Biochemist: The target is the Gliding motility-associated protein GldM C-terminal domain-containing protein, from Bacteroidota; the sequence may be one domain of it. Target sequence: MAATASLVAQSQKKEEAKAEDKSKMKPKAKPIPTYLGNSDLSSGMISKELFDSLLMQGVTSKDSAGRPYKVANFLFTYGERNLYEDSIGNPMILVDYLSEFCNGDTLTTFLKKNVPERSKAGDTVIFDQITVVSPEGKGASGKFMKFVLTK
The binder is a 90-residue minibinder. Starting sequence: QTFREILRKMTRESVKRLWRLLMRLSEEAKEEDMEEYYRILDLAFEIVESLISGEVPEIEDSEENFRKVAEYVKENFPELYEEFMEILRQ

Predicted starting complex, target first:
């Protein structure tokens, strides 16, 4: 809708020159919604117990019309909150990240075992670089997801 | 006397000593009992968050975690338990 509104008026030839450059730049396609498992959760806070359960189901995707997309692959990142001490002895909390590429719509066997065993409240998990395939077979980007685990 | 009351009375230096001891205990527990490892980490994170914010949060599970960790340390690491109790008195 907004794309057609940007092609108006001669008094904006300067703006039309910029708009012409911008109109040659295709608007980026919106990422297809993604979810953790068979849920409506896409990002935000999630209890560790629920996260561990849904994680086993992998990543799902559907558009706004409810059409299911296949999740072909994604990058999984686990952010572990760890306690460190600075040079003068004050404690600080830092996040250590570990990333692994996952082929398909589920985590690897290693991650399915190790993430539930290691993760705790406060830790972060990120699903990005998500590739999905439409029912027609066309590739698209899946929506980035970030979760913060809670008790 | 509750864990929260103890934390409020401790000096900042003693709270840092407690945090460091909990990290040492967590490394020992990691090899023996993963459940206790995570309980010790939970306490350590609560203490550090308290130092950073300046407030002691009201978390119901903190008292149970504190009690269970103290029992675990007493039973499995008696020399570290004596240090643990000494720090709590400061």
């Amino acid at each position: 809708m907004a794309a057609t509104a940007s092609l108006v008026a001669q008094s904006q030839k300067k703006e039309e020159a910029k708009a012409e450059d911008k109109s040659k730049m295709k608007p980026k396609a919106k990422p297809i919604p993604t979810y953790l498992g068979n849920s409506d959760l896409s990002s935000g806070m999630i209890s560790k117990e629920l996260f561990d359960s849904l994680l086993m189901q992998g990543v799902t995707s559907k558009d706004s019309a409810g059409r299911p997309y296949k999740v072909a692959n994604f990058l999984f990142t686990y952010g572990e909150r760890n306690l460190y001490e600075d040079s003068i002895g004050n404690p600080m909390i830092l996040v250590d990240y570990l990333s692994e590429f996952c082929n398909g719509d589920t985590l690897t066997t290693f991650l399915k075992k190790n993430v539930p065993e290691r993760s705790k409240a406060g830790d972060t998990v990120i699903f990005d670089q998500i590739t999905v395939v439409s029912p027609e077979g066309k590739g698209a980007s899946g929506k980035f997801m970030k979760f913060v685990l809670t008790k | 006397q509750t864990f929260r009351e103890i934390l409020r009375k401790m000096t900042r230096e003693s709270v840092k000593r407690l945090w460091r001891l909990l990290m040492r205990l967590s490394e020992e527990a990691k090899e023996e009992d993963m459940e206790e490892y995570y309980r010790i980490l939970d306490l350590a994170f609560e203490i550090v968050e308290s130092l950073i914010s300046g407030e002691v949060p009201e978390i119901e599970d903190s008292e149970e975690n504190f009690r269970k960790v103290a029992e675990y340390v007493k039973e499995n690491f008696p020399e570290l338990y004596e240090e643990f109790m000494e720090i709590l008195r400061q």
Every structure here, and every gain, loss or tie, is a computational estimate, not a measurement.
Take L41F first. L41 sits on the binder's helix 3 and makes no lasting contact with the target. If we introduced L41F, should we expect the binder to improve?

Structural biologist: No, a decline is predicted, and the starting design remains the incumbent. The model doesn't place F41 reliably, so I can't name new contacts. Phenylalanine is bulkier than leucine, and one possible reason is that this interface has no ready space for it.

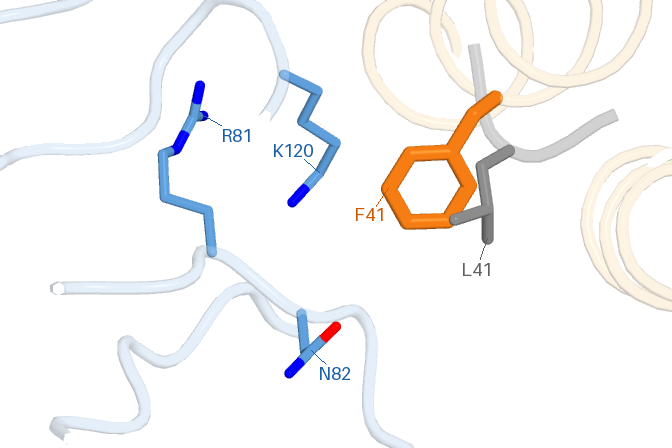
Close-up of L41F, with the old side chain in gray, the new one in orange and the target's R81, N82 and K120 in blue. Here and below, any dashes link polar atoms that lie close in one sampled model; only those that persist from model to model count as bonds in the text.

Biochemist: Now two substitutions on helix 2, R12K and K16E. R12 has no steady partner on the target, while K16 hydrogen-bonds to the target's N90. Does R12K with K16E give this binder better affinity for the target than the incumbent has?

Structural biologist: No, poorer affinity is predicted, so neither substitution is kept. The interface isn't modelled dependably enough to read contacts for K12 or E16. K16E reverses a charge close to the target's acidic E85, which may be part of the problem, but the two changes came together and can't be separated.

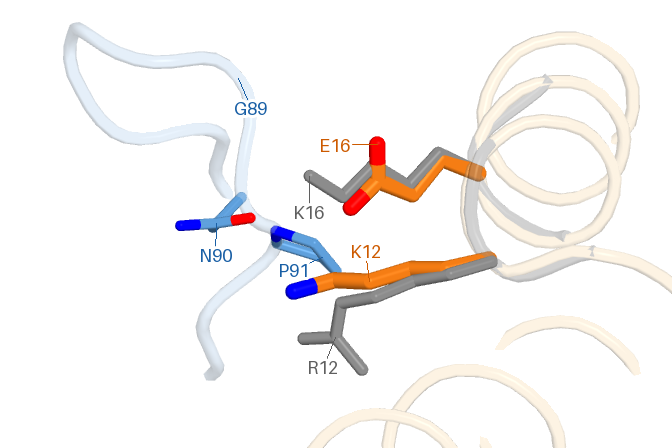
Close-up of R12K and K16E, with the variant laid onto the earlier design's pose and the target's G89, N90 and P91 shown.

Biochemist: F45, on helix 3, packs against the target's R81, N82, L83, I93 and K120. Give a verdict on F45S: tighter, looser, or same binding?

Structural biologist: Looser, by prediction, and F45 stays. S45 has no trustworthy placement in the model. The likely reason is size and polarity: serine is small and polar, and it can't replace the broad nonpolar surface that phenylalanine lays over those five residues.

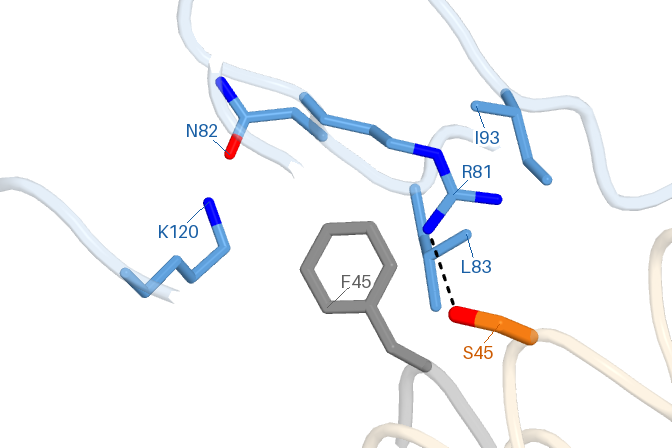
Close-up of F45S, with the target's R81, N82, L83, I93 and K120.

Biochemist: Next, W19F together with L41F. W19 is on helix 2 and packs against the target's E85 and P91; L41 still has no steady contact. May I ask you to tell me whether the W19F, L41F variant binds the target less or more avidly than the incumbent?

Structural biologist: More avidly, according to the prediction, and this pair becomes the new incumbent. The binder shifts on the target. F19 now packs against L83, Y84, E85 and P91, and F41 against R81, N82, L83, I93 and K120. K30 gains a salt bridge with the target's E80, while R20 loses its hydrogen bond to the backbone of G89 and F45 gives up N82 and L83. L41F alone was predicted to hurt, so its value seems to depend on what sits at 19. Perhaps the smaller F19 allows the shift, but W19F was never tried by itself.

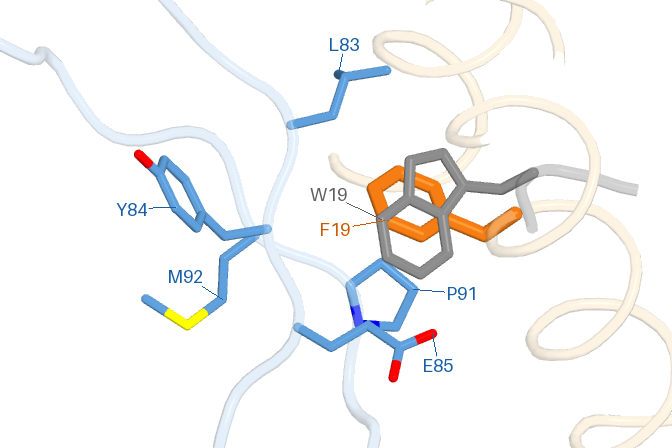
Close-up of W19F, with the target's L83, Y84, E85, P91 and M92.

Biochemist: F41 now covers the target's R81, N82, L83, I93 and K120. If we introduced F41H, should we expect the binder to improve?

Structural biologist: No, the model expects a decline, and F41 is retained. H41 keeps only L83. The pose moves again: R20 recovers its bond to the backbone of G89 and F45 recovers N82 and L83, but the K30 salt bridge with E80 disappears. Histidine is aromatic too, but smaller and more polar, so it probably suits this largely nonpolar contact less well.

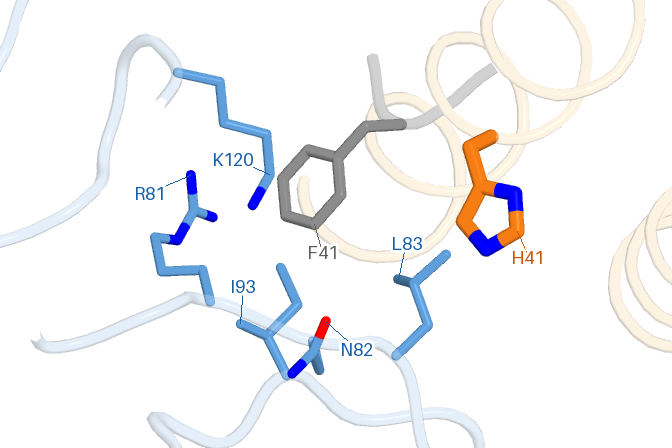
Close-up of F41H, with the target's R81, N82, L83, I93 and K120.

Biochemist: Then M23F with F41E. M23, on helix 2, packs against the target's L83, Y84 and E85, and F41 has the contacts we just listed. Does this pair give the binder better affinity for the target than the incumbent has?

Structural biologist: No, much poorer affinity is predicted, and both original residues stay. Neither new side chain is placed with any certainty. Glutamate might look attractive beside the basic R81 and K120, but it gives up the aromatic packing, which is a plausible cause. How much M23F contributes is unknown.

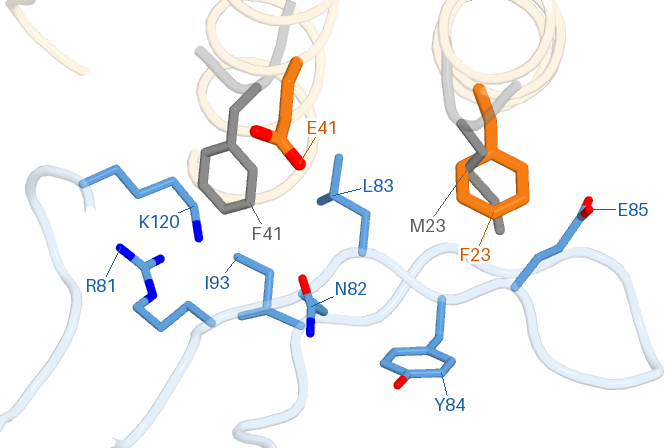
Close-up of M23F and F41E, with the target's R81, N82, L83, Y84, E85, I93 and K120.

Biochemist: Back to position 19, where F19 packs against the target's L83, Y84, E85 and P91. Give a verdict on F19H: tighter, looser, or same binding?

Structural biologist: Much looser, by prediction, so F19 is kept. The model can't settle H19 at the interface. As at position 41, a more polar ring probably pays more to leave water and gives less back against L83 and P91.

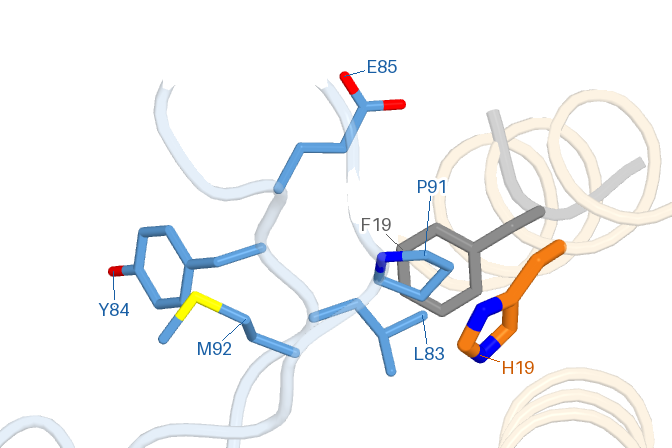
Close-up of F19H, with the variant laid onto the earlier design's pose and the target's L83, Y84, E85, P91 and M92 shown.

Biochemist: Y38, on helix 3, uses its side chain to hydrogen-bond to the backbone of the target's S119, and it packs against K120. May I ask you to tell me whether the Y38R variant binds the target less or more avidly than the incumbent?

Structural biologist: More avidly, the prediction says, and Y38R is carried forward. R38 keeps the hydrogen bond to the backbone of S119. It loses the packing on K120 and sits near K48, another positive charge, which should be unfavorable. The contacts therefore show that arginine can do tyrosine's polar job here, but they don't explain why it ranks higher.

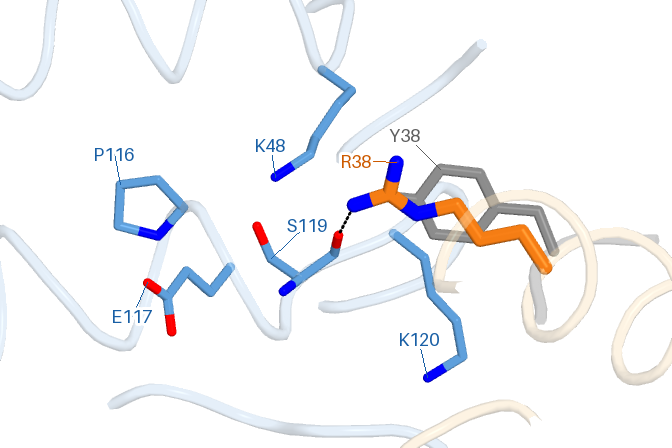
Close-up of Y38R, with the target's K48, P116, E117, S119 and K120.

Biochemist: V48 is on helix 3, packed against the target's P91, M92 and I93. If we introduced V48E, should we expect the binder to improve?

Structural biologist: No, no meaningful change is expected, and the incumbent keeps its valine. E48 still packs against P91 and I93 but loses M92. Elsewhere, K30 and Y37 each gain a hydrogen bond to N82 and M34 packs against R118, while F19 loses Y84. Glutamate's carbon chain can still cover a nonpolar surface, and the gains and losses may roughly cancel.

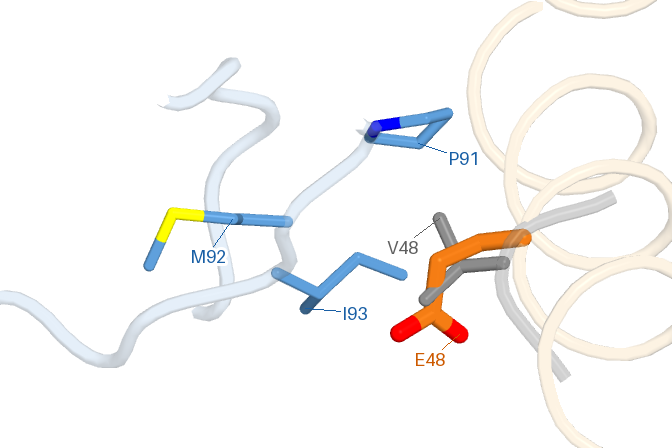
Close-up of V48E, with the target's P91, M92 and I93.

Biochemist: I59 is in a loop, at the very edge of the interface, with only a slight contact to the target's K151. Does I59M give this binder better affinity for the target than the incumbent has?

Structural biologist: No, far poorer affinity is predicted, and I59 stays. M59 has no lasting contact with the target. F45 gains L83 and K120, and V48 gains L83, but F19 loses Y84 and K30 loses its salt bridge with E80. R38 also moves away from K48, which should help if anything. The lost salt bridge may matter, yet the contacts don't really account for so large a drop.

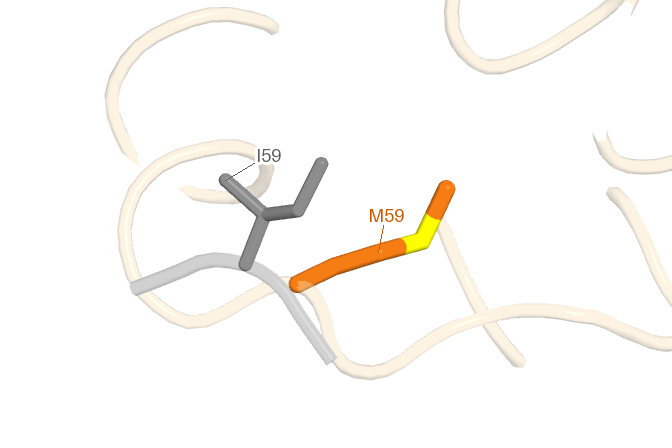
Close-up of I59M, with the old binder laid onto the new pose and no target residue close enough to be drawn.

Biochemist: Two together again: K16N and A44E. K16 packs against the target's G89, N90 and P91 and hydrogen-bonds to N90. A44, on helix 3, packs against L83. Give a verdict on the pair: tighter, looser, or same binding?

Structural biologist: Much looser, by prediction, and neither is adopted. The model offers no reliable position for N16 or E44. Asparagine is shorter than lysine and uncharged, and A44E sets a charge against the nonpolar L83. Either could do harm, and this variant doesn't tell us which does.

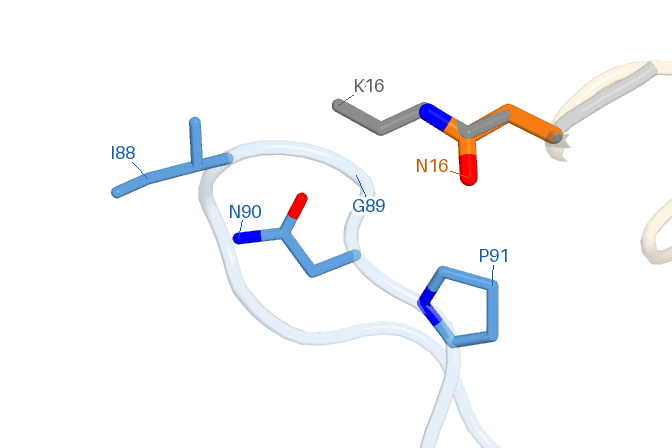
Close-up of K16N, with the variant laid onto the earlier design's pose and the target's I88, G89, N90 and P91 shown.

Biochemist: Y37 is on helix 3 and packs against the target's K120. May I ask you to tell me whether the Y37K variant binds the target less or more avidly than the incumbent?

Structural biologist: Far less avidly, the model predicts, so Y37 remains. K37 isn't placed with confidence. The simplest inference is charge: an aromatic ring can lie against a lysine, whereas a second lysine would repel it.

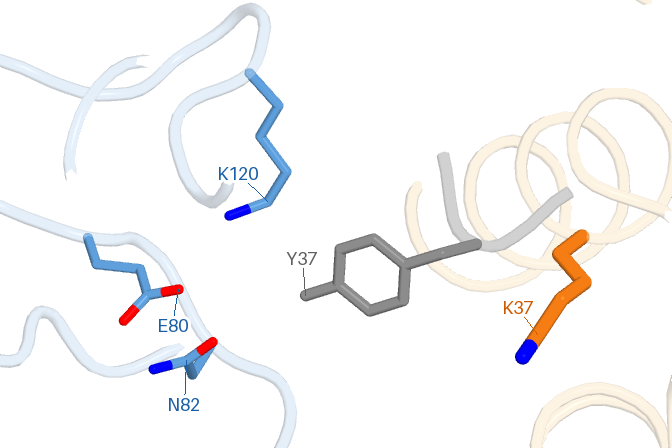
Close-up of Y37K, with the target's E80, N82 and K120.

Biochemist: L51, also on helix 3, packs against the target's P91. If we introduced L51M, should we expect the binder to improve?

Structural biologist: No, a steep decline is expected, and the leucine stays. M51 loses P91, and the binder shifts. F45 picks up N82, L83 and K120, but F19 loses Y84, K30 loses its salt bridge with E80, and R38 leaves K48. Both side chains are nonpolar, so greasiness alone isn't enough; leucine's more compact, branched shape may fit better against the proline.

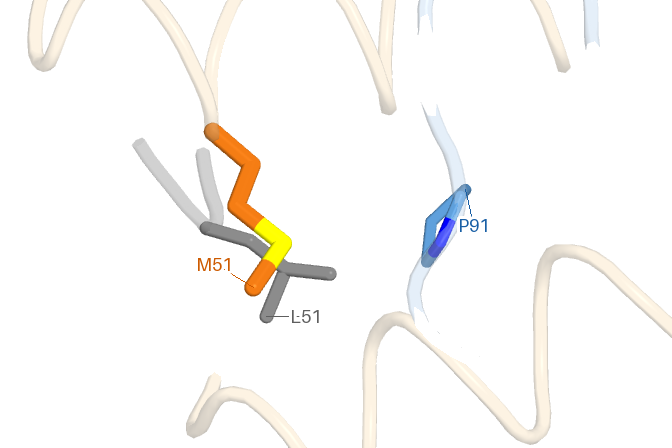
Close-up of L51M, with the target's P91.

Biochemist: E31 is on helix 2 and has no steady contact with the target. Does E31K give this binder better affinity for the target than the incumbent has?

Structural biologist: Yes, better affinity is predicted, and E31K joins the incumbent. K31 has no steady target contact either, and no other contact is seen to change. The substitution reverses a charge, but nothing in the modelled contacts explains the gain.

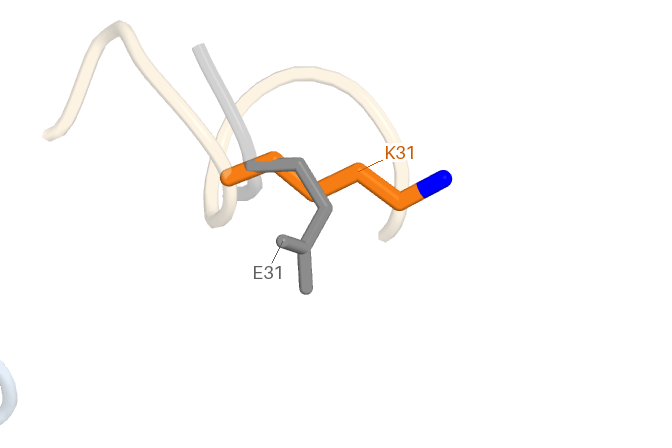
Close-up of E31K, with no target residue close enough to be drawn.

Biochemist: Now four at once: R20G, F45W, R67E and L80F. R20, on helix 2, packs against the target's E85 and forms a salt bridge with it. F45 packs against R81 and I93. R67 on helix 4 and L80 on helix 5 don't touch the target steadily. Give a verdict on the set: tighter, looser, or same binding?

Structural biologist: Tighter, by prediction, and all four are carried forward. G20 only grazes E85, so a salt bridge is gone. W45 keeps R81 and I93, and E67 and F80 still have no steady contact. Elsewhere, the R38 side chain adds a hydrogen bond to the backbone of the target's E117, and the backbone of E60 forms one with K151. Those new bonds may offset the lost salt bridge, but no single substitution can be credited.

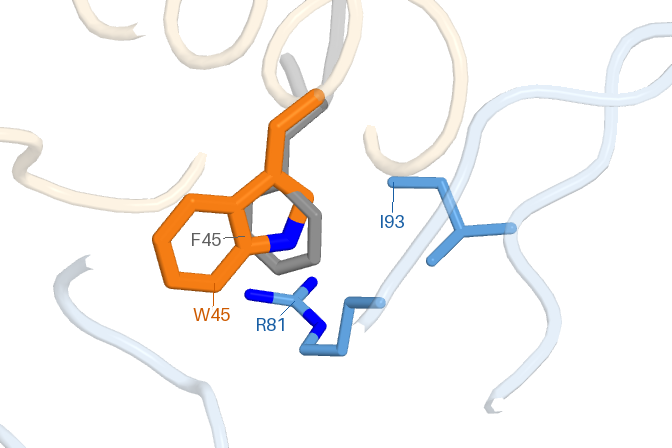
Close-up of F45W, with the target's R81 and I93.

Biochemist: E60 lies in a loop, and its backbone hydrogen-bonds to the target's K151. May I ask you to tell me whether the E60K variant binds the target less or more avidly than the incumbent?

Structural biologist: Far less avidly, according to the prediction, and E60 is kept. K60 has no dependable placement. Any residue has a backbone, so the side chain's charge is the likelier culprit: lysine puts a positive charge near the positive K151, where glutamate brought a negative one.

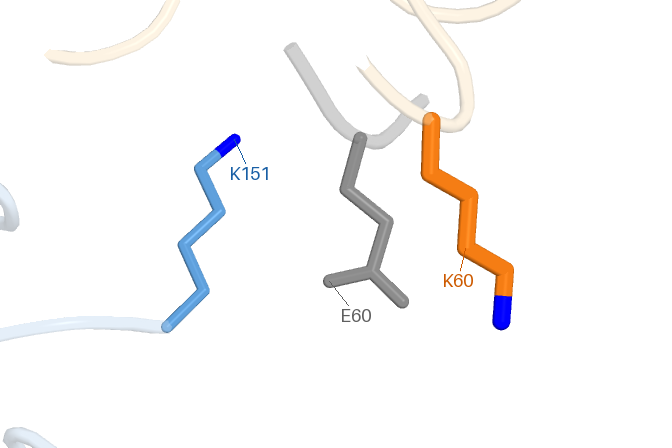
Close-up of E60K, with the variant laid onto the earlier design's pose and the target's K151 shown.

Biochemist: N65, on helix 4, makes only marginal contact with the target's K151. If we introduced N65Q, should we expect the binder to improve?

Structural biologist: No, a large decline is expected, and N65 stays. Q65 loses that marginal contact and the pose shifts. R12 gains a hydrogen bond to N90 and packing on P91, and K16 gains a salt bridge with E85, but K16 gives up N90 and F19 gives up E85. Glutamine is just slightly longer than asparagine, and these mixed contacts don't explain the size of the loss.

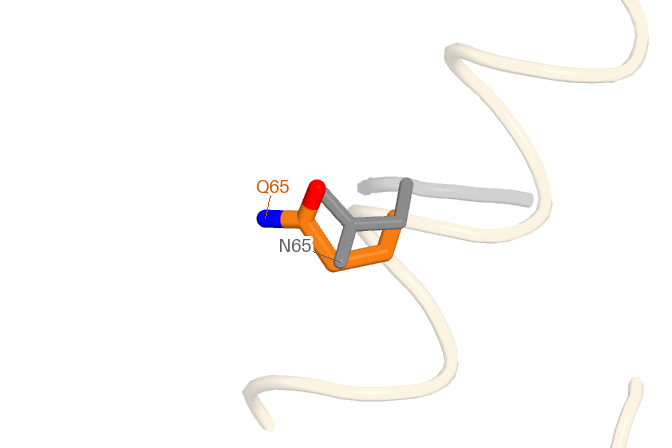
Close-up of N65Q, with the old binder laid onto the new pose and no target residue close enough to be drawn.

Biochemist: Which design is best overall, and how does it compare with the start?

Structural biologist: The incumbent after the four-way change, with W19F, R20G, E31K, Y38R, L41F, F45W, R67E and L80F. It is predicted to bind far better than the starting design, and its interface is modelled with confidence. Final sequence: QTFREILRKMTRESVKRLFGLLMRLSEEAKKEDMEEYRRIFDLAWEIVESLISGEVPEIEDSEENFEKVAEYVKENFPEFYEEFMEILRQ

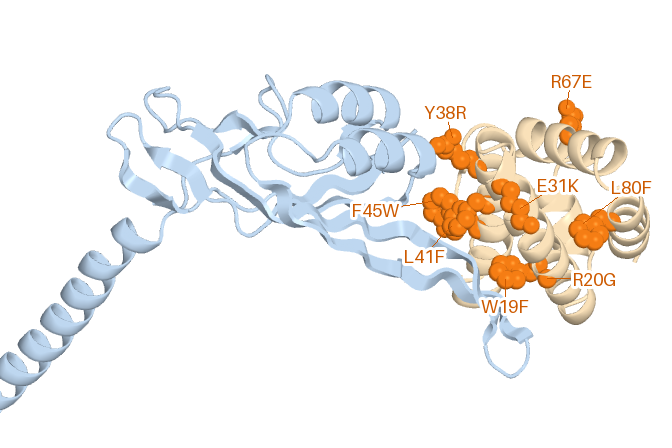
The whole final complex, with the target in pale blue, the binder in pale orange and the side chains that differ from the start as orange spheres.

Biochemist: So what does this target want from a binder?

Structural biologist: The predictions favor nonpolar, mostly aromatic side chains over the strand surface around the target's R81, L83, P91 and I93. Phenylalanine suits 19 and 41, and histidine is disfavored at both, though F41 helped only alongside F19. Position 45 wants a large aromatic: serine was worse, and tryptophan is accepted within a winning set. Leucine is preferred over methionine at 51, while 48 tolerates valine or glutamate.

Around that surface, charge matters. K30 pairs with the target's E80 and D42 with K151. Near the basic K120 and K151, the predictions favor Y37 and E60 over lysine, though R38 shows that a positive residue can work when it hydrogen-bonds to the target's backbone. Keep K16 for N90 and a small A44 by L83, with some doubt, since their replacements were tested only in combinations. Leave I59 and N65 alone: even modest changes at that edge are predicted to be costly, for reasons the contacts don't make clear.